The target is a 27-O-demethylrifamycin SV methyltransferase from Chlamydiota, possibly a single domain of the protein. The site centres on a loop and a neighbouring helix, with strands along one edge. The binder is a nanobody, numbered sequentially along its chain rather than by an antibody scheme. Every structure and binding outcome here is computed, not measured.

Target sequence: MNSNSENHGLSLISNQEENIYSVGMSTGGIAEIRMARALPNRHILATNIELEGANFAQHQIEQASLSDRIKVKIEDIAKPLPYADESFDFVYARLVLHYLPKPDLQNALQELHRILKSTGRIFVIVRSAACLEAQEGYYNPKNGMTTYTSKNGDTYNRYFHSEDSICDFLKSVGFYIKHIKTYDEQLCIDFQRTKPSNNIDNLIEVYASKSLEKNL

Starting nanobody: QVQLVESGGGLVQAGGSLRLSCAASGFTVSKHSMRWYRQAPGKEREWVAAIYKHRRSTYYADSVKGRFTISRDNAKNTVYLQMNSLKPEDTAVYYCNVVMSIRWGEGEEYWGQGTQVTVSA

The two are predicted to dock like this:
Amino acid sequence: MNSNSENHGLSLISNQEENIYSVGMSTGGIAEIRMARALPNRHILATNIELEGANFAQHQIEQASLSDRIKVKIEDIAKPLPYADESFDFVYARLVLHYLPKPDLQNALQELHRILKSTGRIFVIVRSAACLEAQEGYYNPKNGMTTYTSKNGDTYNRYFHSEDSICDFLKSVGFYIKHIKTYDEQLCIDFQRTKPSNNIDNLIEVYASKSLEKNL
Amino acid sequence: QVQLVESGGGLVQAGGSLRLSCAASGFTVSKHSMRWYRQAPGKEREWVAAIYKHRRSTYYADSVKGRFTISRDNAKNTVYLQMNSLKPEDTAVYYCNVVMSIRWGEGEEYWGQGTQVTVSA
């Protein structure tokens, strides 16, 4: 089962964009493997905060014979990153930034802006405030987070965005918005993408650049 | 050959000021983002301030915002940390830092030896 938001993000990565920073790597490394296969010289640095998910994705990358071009790391993007200025062509940030409360999100976006080349681009997918969980949860206006409990009793914290809020964050660190779209998507709950979620997620897609070179 | 040498630390009373210097060699400070960190005894090293290259945009940890100012002098190849309204909680070894690319997907962090700042009550 293919993700429309993933397909949209991958279609935005051009053949000029060879060095990719992928934040909160996809389940099983699917998006990252697709990025690498789309261009023979493409390199992806993929991050995960959890060791178990990182180990599973690493195994899948090895099975695909892509270990030379996809690196997997455990990183907290709310802290300063160990990469030089202007190291990456593209940042792929799908379904990850909504885990960050306001101050952490600001810090993360500043670092993502720093590590991008001047011609660099960013793709963002976040959950919107139209999601059912945002309406049923407990909202904390000081940090922007909503706390909610799943059917299984697990407690989650998410920053459910509006189009204005995620765009304001991106603009505040110097990004120029190229497009923004809001749409529904049914996501999968399993690594192999064979079991759709019971919920429809309302997603905000943002594509932005570090410079105004789009006026070419 | 990249070197960072911090100086300007010392003992100061609460409410006082100090200016730390980070003299760089082996690279040009204006072409790289530069950072200050600190490490108090028994604590993890924490980020304090950053100055990004070209636009001189500056960013600060919440604990020092409004009291500390990072700047650079490109002619002297030096980065500064002006510390005002110092508190005992600011007592730490202060380090400057730069990250350089060494190969795809890898950065190498360079650190100075640090300079001790001690703020007495």

Each trial edits the working design, meaning the best one so far.

## Trial 1: M100I/G107L

In the binder's CDR3, Met100 grazes the target's Ala84, and Gly107 its Pro82 and Tyr83. Is the target predicted to be bound less tightly after M100I/G107L? Yes, far less tightly, so the starting design stays.

The variant has no reliable placement on the target. Leucine may crowd the target's loop where glycine fits, but the isoleucine could also be responsible.

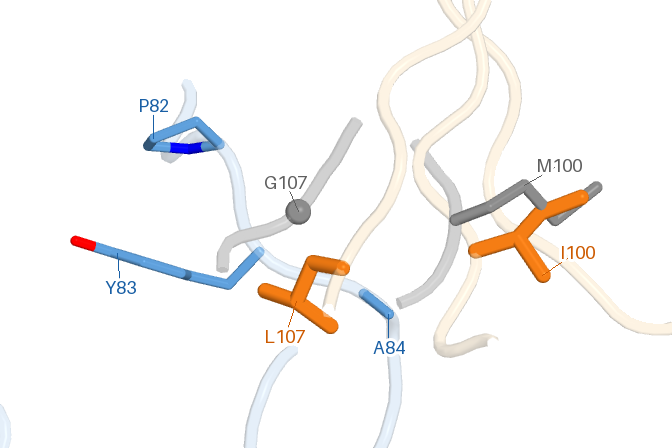
M100I/G107L beside the target's Pro82, Tyr83 and Ala84, with old side chains gray, new ones orange and target residues blue. Here and below, any dashes link polar atoms that lie close in one sampled model; the text follows the consensus of the predictions, so the two can differ.

## Trial 2: G105S/G107Y

Gly105, also in CDR3, lightly contacts the target's Leu45, Lys73 and Tyr83, while Gly107 skirts Pro82 and Tyr83. Does G105S/G107Y undermine the working design's predicted binding? Yes, severely, and both edits are dropped.

Again the binding arrangement is uncertain. A large side chain at 107 is the shared suspect, although this pair cannot clear the serine.

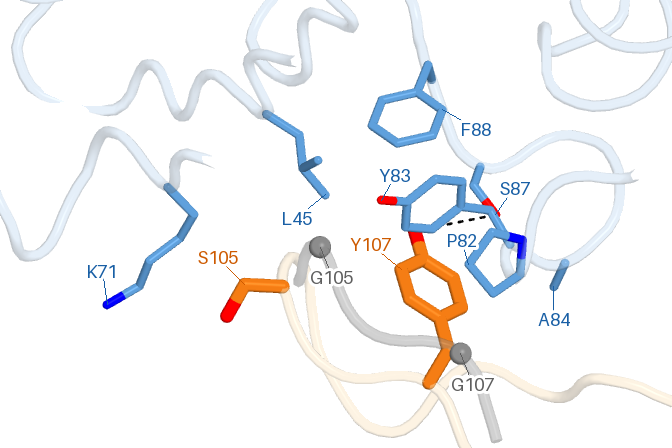
G105S/G107Y near the target's Leu45, Pro82, Tyr83 and Phe88.

## Trial 3: Y52N/G105L

Tyr52 in CDR2 lies against the target's Gln110 and Arg114 and hydrogen-bonds to Glu111, whereas Gly105 makes only glancing contacts. Does Y52N/G105L lose or gain predicted affinity? It loses affinity and is set aside.

No dependable complex emerges. Asparagine lacks tyrosine's ring and reach, which may weaken the hold on the helix. The leucine's own effect is unknown.

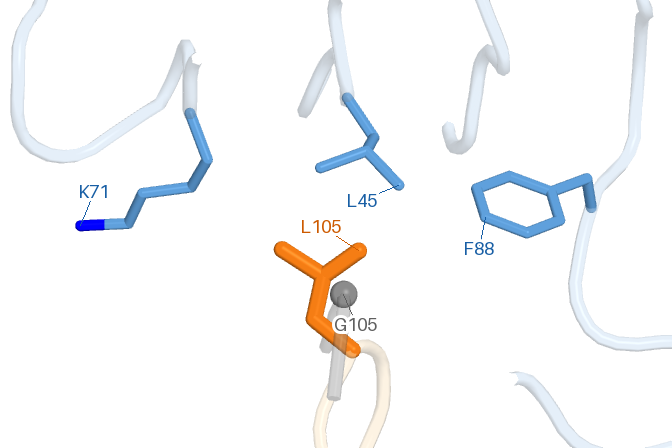
G105L near the target's Leu45, Lys71 and Phe88.

## Trial 4: S33G

Ser33 in CDR1 hydrogen-bonds to the target's Asp85 through both backbone and side chain, and rests against Arg114. Does S33G render the binder less effective in the prediction? Yes, far less effective, so serine stays.

The variant cannot be placed with confidence, and here a single edit is responsible. Glycine removes the hydroxyl and loosens the backbone, probably costing an anchor on Asp85.

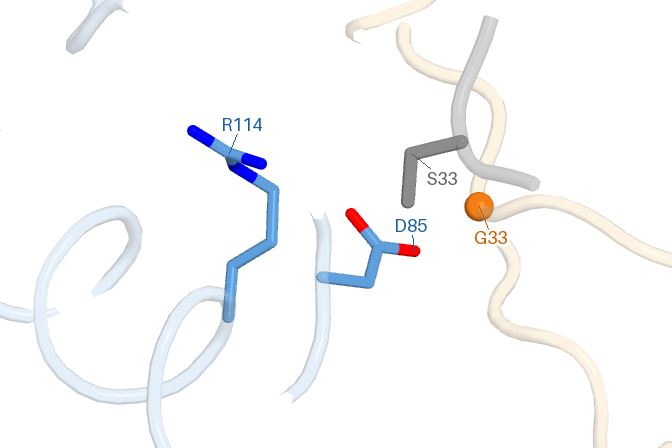
S33G beside the target's Asp85 and Arg114.

## Trial 5: G107Q/E109K

The CDR3 residues Gly107 and Glu109 both brush the target's Pro82, and Gly107 also Tyr83. Is binding expected to be less tight after G107Q/E109K? Yes, much less, and neither edit is kept.

The binder's position is unresolved. Glutamine is polar, unlike leucine, so size may be the common problem at 107. The charge reversal at 109 remains another explanation.

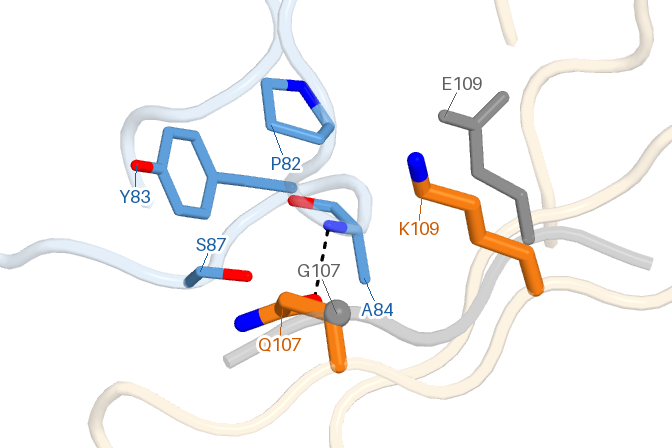
G107Q/E109K near the target's Pro82, Tyr83, Ala84 and Ser87.

## Trial 6: S33E/G105D

Ser33 holds the target's Asp85, and Gly105 sits lightly by Leu45, Lys73 and Tyr83. Does S33E/G105D undermine the modelled binding? Yes, badly, so the working design is unchanged.

There is no trustworthy structure to inspect. Glutamate would put a negative charge beside Asp85 in place of a hydrogen-bond donor, a plausible cause, though the new aspartate may contribute.

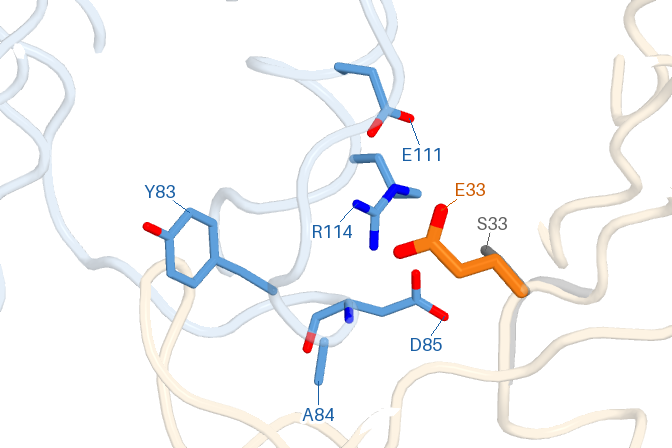
S33E, overlaid on the working design's pose, with the target's Asp85, Glu111 and Arg114.

## Trial 7: Y59S

Tyr59 in CDR2 leans on the target's Gln110 and hydrogen-bonds to it. Does Y59S lose or gain predicted affinity? It gains a great deal and becomes the working design.

Ser59 gives up those contacts and only grazes the target's Asn107, so the contacts do not explain the gain. Perhaps removing the ring lets the rest of the binder sit better against the helix.

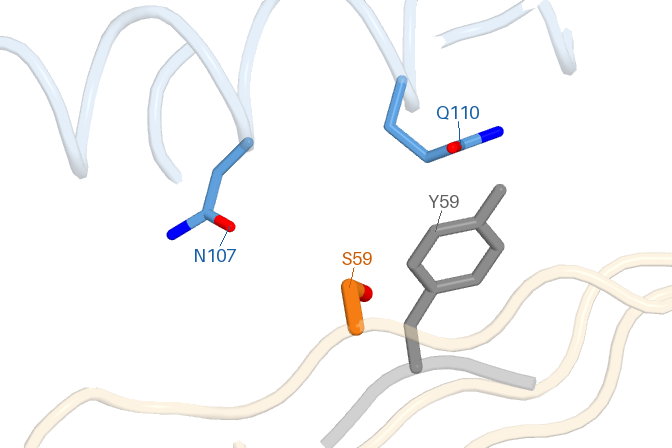
Y59S beside the target's Asn107 and Gln110.

## Trial 8: K53R/W104D

Lys53 in CDR2 forms a salt bridge with the target's Glu86. Trp104 in CDR3 lies against His43, Ile44 and Lys71. Is K53R/W104D predicted to render the binder less effective? Yes, less effective, and the pair is discarded.

Arg53 keeps the bridge and contacts Asp85, while Asp104 pairs with the target's Lys117. The binder's Val99 also gains contact with Pro82, and Gly105 a backbone hydrogen bond with Ser87. These additions may not repay the loss of aromatic contact with the strands, since exposed salt bridges often contribute little.

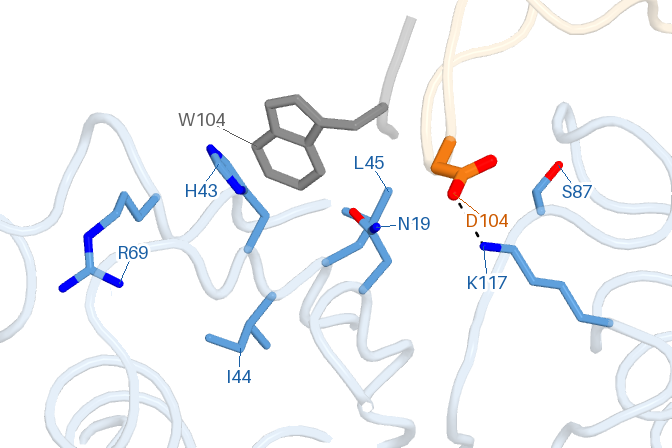
W104D among the target's His43, Ile44, Ser87 and Lys117.

## Trial 9: S101A/G105F

In CDR3, Ser101 just reaches the target's Ala84, and Gly105 skims Leu45, Lys73 and Tyr83. Will the modelled binding be less tight after S101A/G105F? No, tighter, and both edits are carried forward.

Ala101 makes the same faint contact, but Phe105 settles against the target's Asn19, His43, Ile44, Leu45, Lys71 and Phe88. The binder's Val99 adds contact with Pro82, and Trp104 a backbone hydrogen bond to Asn19. The ring covering this partly hydrophobic patch is the likeliest reason, though it is not tested alone. Earlier substitutions at 105 lacked a ring and came with other suspect edits.

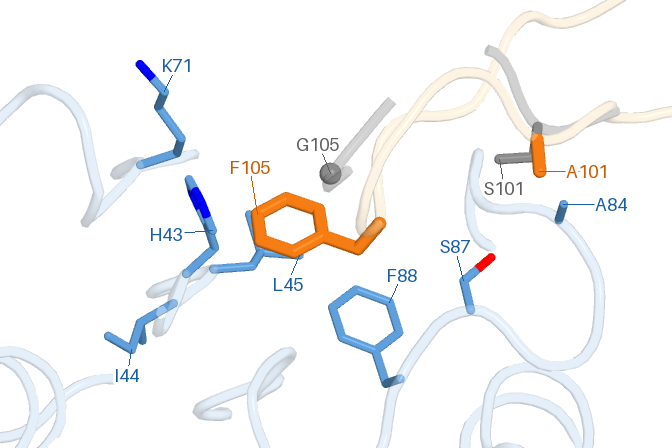
S101A/G105F with the target's His43, Ile44, Leu45, Ala84 and Phe88.

## Trial 10: V99A/G107S

Val99 in CDR3 covers the target's Pro82, Tyr83 and Ala84, and Gly107 grazes Pro82. Does V99A/G107S undermine predicted binding? No, it keeps pace, but does not replace the working design.

Ala99 retains only Tyr83, and the binder's Arg35 loses contact with Pro80. Ser107, however, meets Tyr83 and Ala84 and hydrogen-bonds to the Ala84 backbone. Gains and losses may cancel, and a small side chain appears to fit at 107.

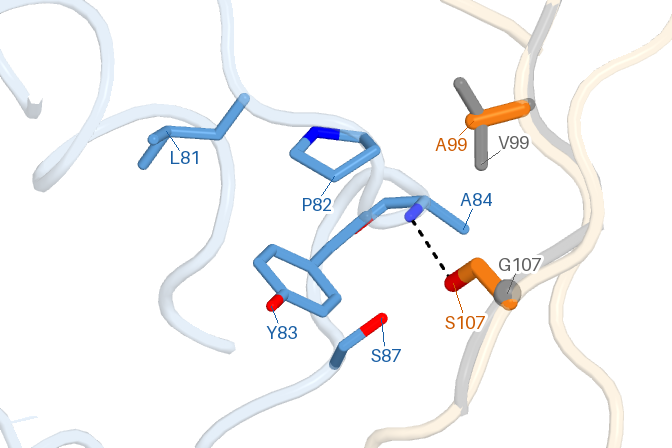
V99A/G107S along the target's Pro82, Tyr83 and Ala84.

## Trial 11: K53V/V99A

Lys53 touches the target's Asp85 and bridges to Glu86, while Val99 spans Pro82 to Ala84. Does K53V/V99A lose or gain computed affinity? It loses affinity, so neither edit stays.

Val53 only brushes Asp85, and Ala99 again keeps just Tyr83. The binder's Tyr52 regains its hydrogen bond to Glu111, but Trp104 loses its bond to Asn19. Trimming both contacts with the target's loop, without Ser107 to compensate, probably costs too much.

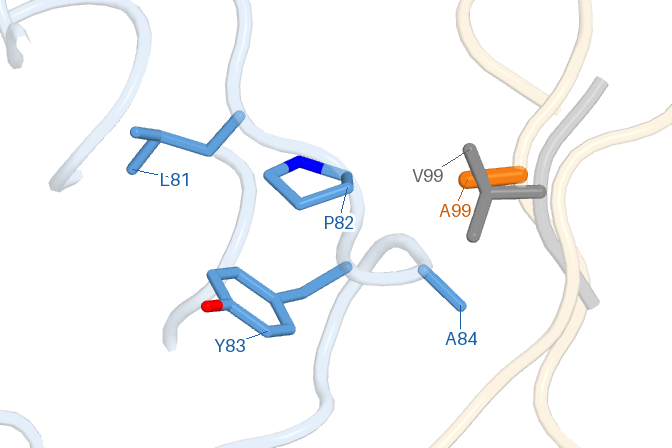
V99A beside the target's Leu81, Pro82, Tyr83 and Ala84.

## Trial 12: W104G/G107S

Trp104 rests on the target's His43 and hydrogen-bonds through its backbone to Asn19, and Gly107 skirts Pro82. Does W104G/G107S make the binder less effective in the model? No, about equally effective, and the working design stands.

Gly104 hardly reaches Asn19 and Ser87. Ser107 again contacts Tyr83 and bonds to the Ala84 backbone, while the binder's Val99 and Glu109 lose Pro82. Tryptophan seems dispensable here, perhaps because Phe105 now covers the strands.

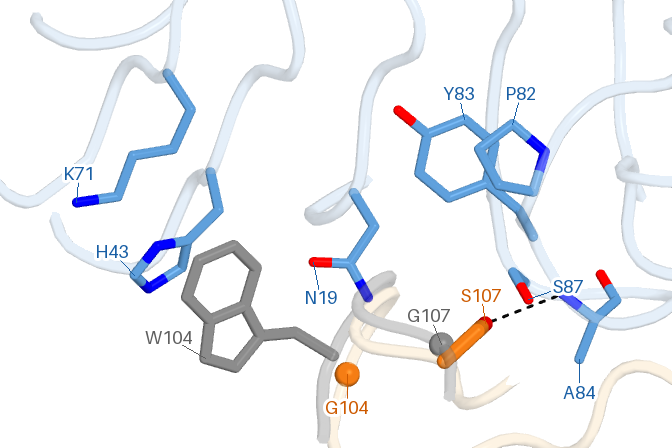
W104G/G107S with the target's Asn19, His43, Tyr83 and Ala84.

## Trial 13: S57A/W104G

Ser57 in CDR2 grazes the target's Gln110, and Trp104 still meets Asn19 and His43. Is the target expected to be held less tightly after S57A/W104G? No, more tightly, and this becomes the working design.

Ala57 and Gly104 make only faint contacts, with Gln110 and with Asn19 and Ser87 respectively. The target's Glu111 gains a hydrogen bond from the binder's Tyr52 and loses a salt bridge with Arg35. These changes do not clearly explain the gain, and neither edit can be credited alone.

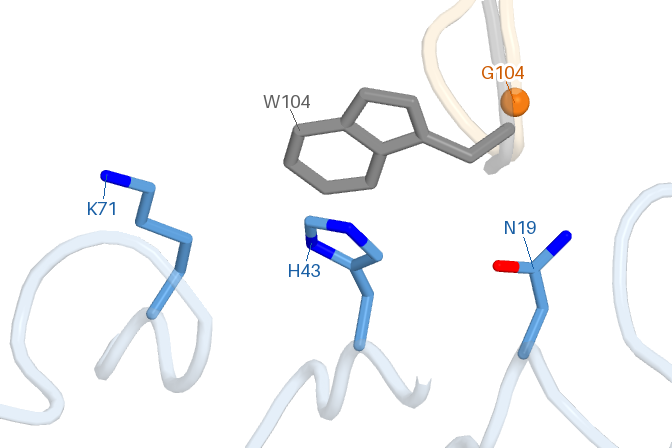
W104G near the target's Asn19, His43 and Lys71.

## Trial 14: Y52L/V99F

Tyr52 lies on the target's Gln110 and Arg114 and bonds to Glu111, while Val99 covers Pro82 to Ala84. Does Y52L/V99F undermine the predicted binding? Yes, greatly, and it is dropped.

Both new side chains touch the same patches, but Leu52 cannot hydrogen-bond to Glu111. That loss may matter, and Phe99 may be too bulky for valine's place.

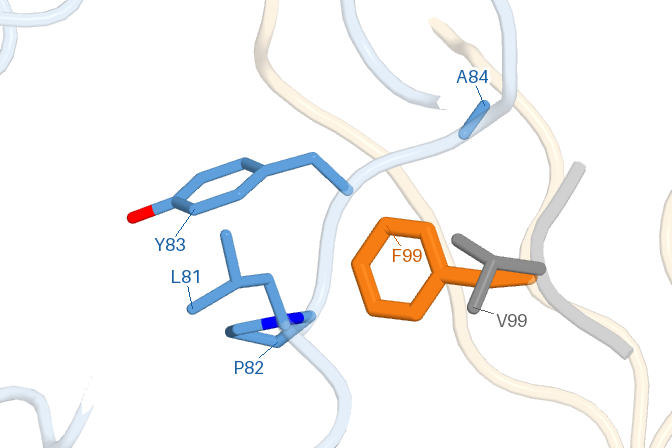
V99F beside the target's Leu81, Pro82, Tyr83 and Ala84.

## Trial 15: S33L/Y52W

Ser33 bonds to the target's Asp85 and Tyr52 to Glu111, and both touch Arg114. Does S33L/Y52W lose or gain predicted affinity? It loses heavily, leaving the working design in place.

No convincing placement is found. Both edits remove a hydroxyl and add bulk near Arg114. Since losing Ser33 was enough in trial 4, this says little about tryptophan itself.

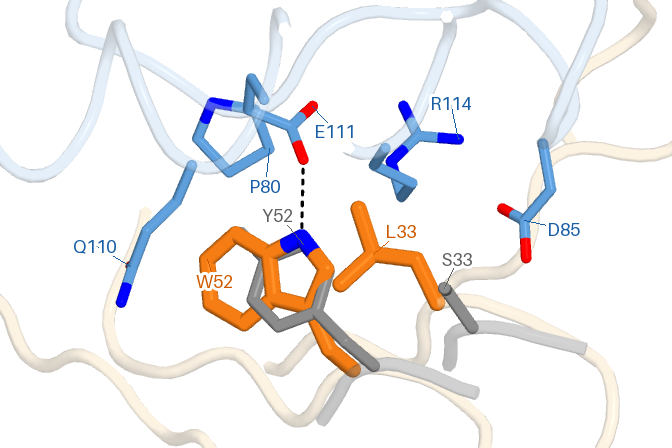
S33L/Y52W with the target's Asp85, Gln110, Glu111 and Arg114.

## Trial 16: R35Y/K53H

Arg35 in CDR1 touches the target's Pro80 and bonds to the Leu81 backbone, but sits near the like-charged Arg114. Lys53 contacts Asp85 and bridges to Glu86. Is R35Y/K53H predicted to make the binder less effective? No, about equally effective, and it is not adopted.

Tyr35 keeps Pro80 and hydrogen-bonds to Glu111 and Arg114, and the binder's Tyr37 also reaches Pro80. His53 only grazes Asp85 and Glu86, and Tyr52 loses its bond to Glu111. Relief of charge repulsion may balance the lost salt bridge and hydrogen bonds.

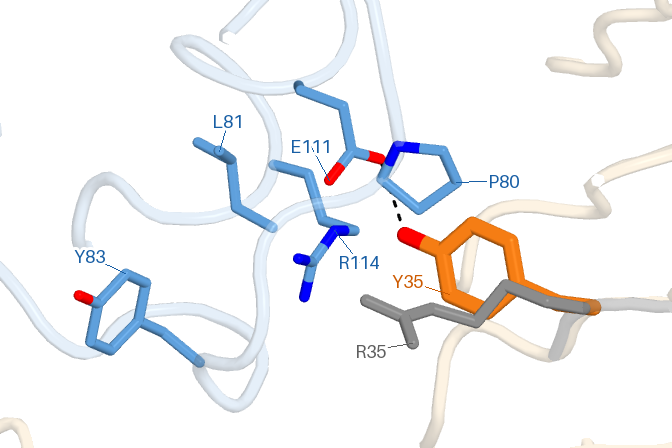
R35Y among the target's Pro80, Leu81, Glu111 and Arg114.

## The overall best design

The design from trial 13 carries S57A/Y59S/S101A/W104G/G105F. It is predicted to bind far better than the start, with a confidently modelled interface.

Final nanobody: QVQLVESGGGLVQAGGSLRLSCAASGFTVSKHSMRWYRQAPGKEREWVAAIYKHRRATSYADSVKGRFTISRDNAKNTVYLQMNSLKPEDTAVYYCNVVMAIRGFEGEEYWGQGTQVTVSA

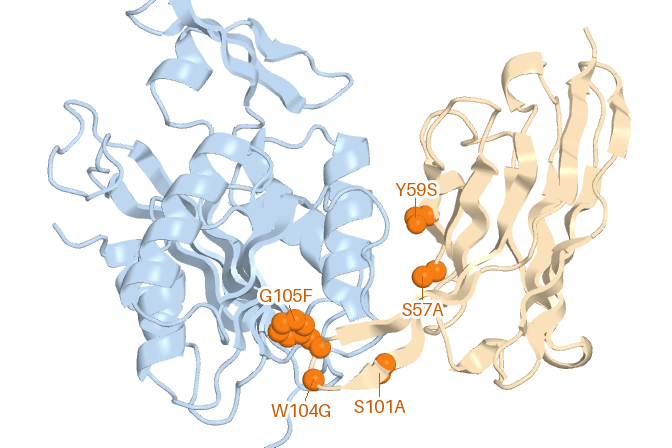
The final complex, with the target pale blue, the binder pale orange and side chains that differ from the start as orange spheres.

## What this target wants

The predictions favor a small hydrogen-bond donor, Ser33, against the target's Asp85, and an aromatic ring with a hydroxyl, Tyr52, against Gln110, Glu111 and Arg114. Every variant replacing either fares worse, though only S33G is tested alone.

Along the target's loop, they favor a compact hydrophobic Val99 over Pro82 to Ala84, and Lys53 opposite Glu86, although alanine at 99 and histidine at 53 each keep pace alongside a second edit. Position 35 appears to accept arginine or tyrosine. The binder's Trp47 contacts Pro80 and Asn107, and His54 contacts His113 and Lys210, but neither is varied.

On the strands, the predictions favor phenylalanine at 105, covering the target's His43, Ile44, Leu45 and Phe88. With that ring present, position 104 can be glycine. Serine is strongly preferred to tyrosine at 59, and the alanines at 57 and 101 are compatible but of unproven benefit.

The predictions argue against losing the hydroxyls at 33 and 52 and, less certainly because those edits come in pairs, against a bulky ring at 99, aspartate at 104 or anything much larger than serine at 107.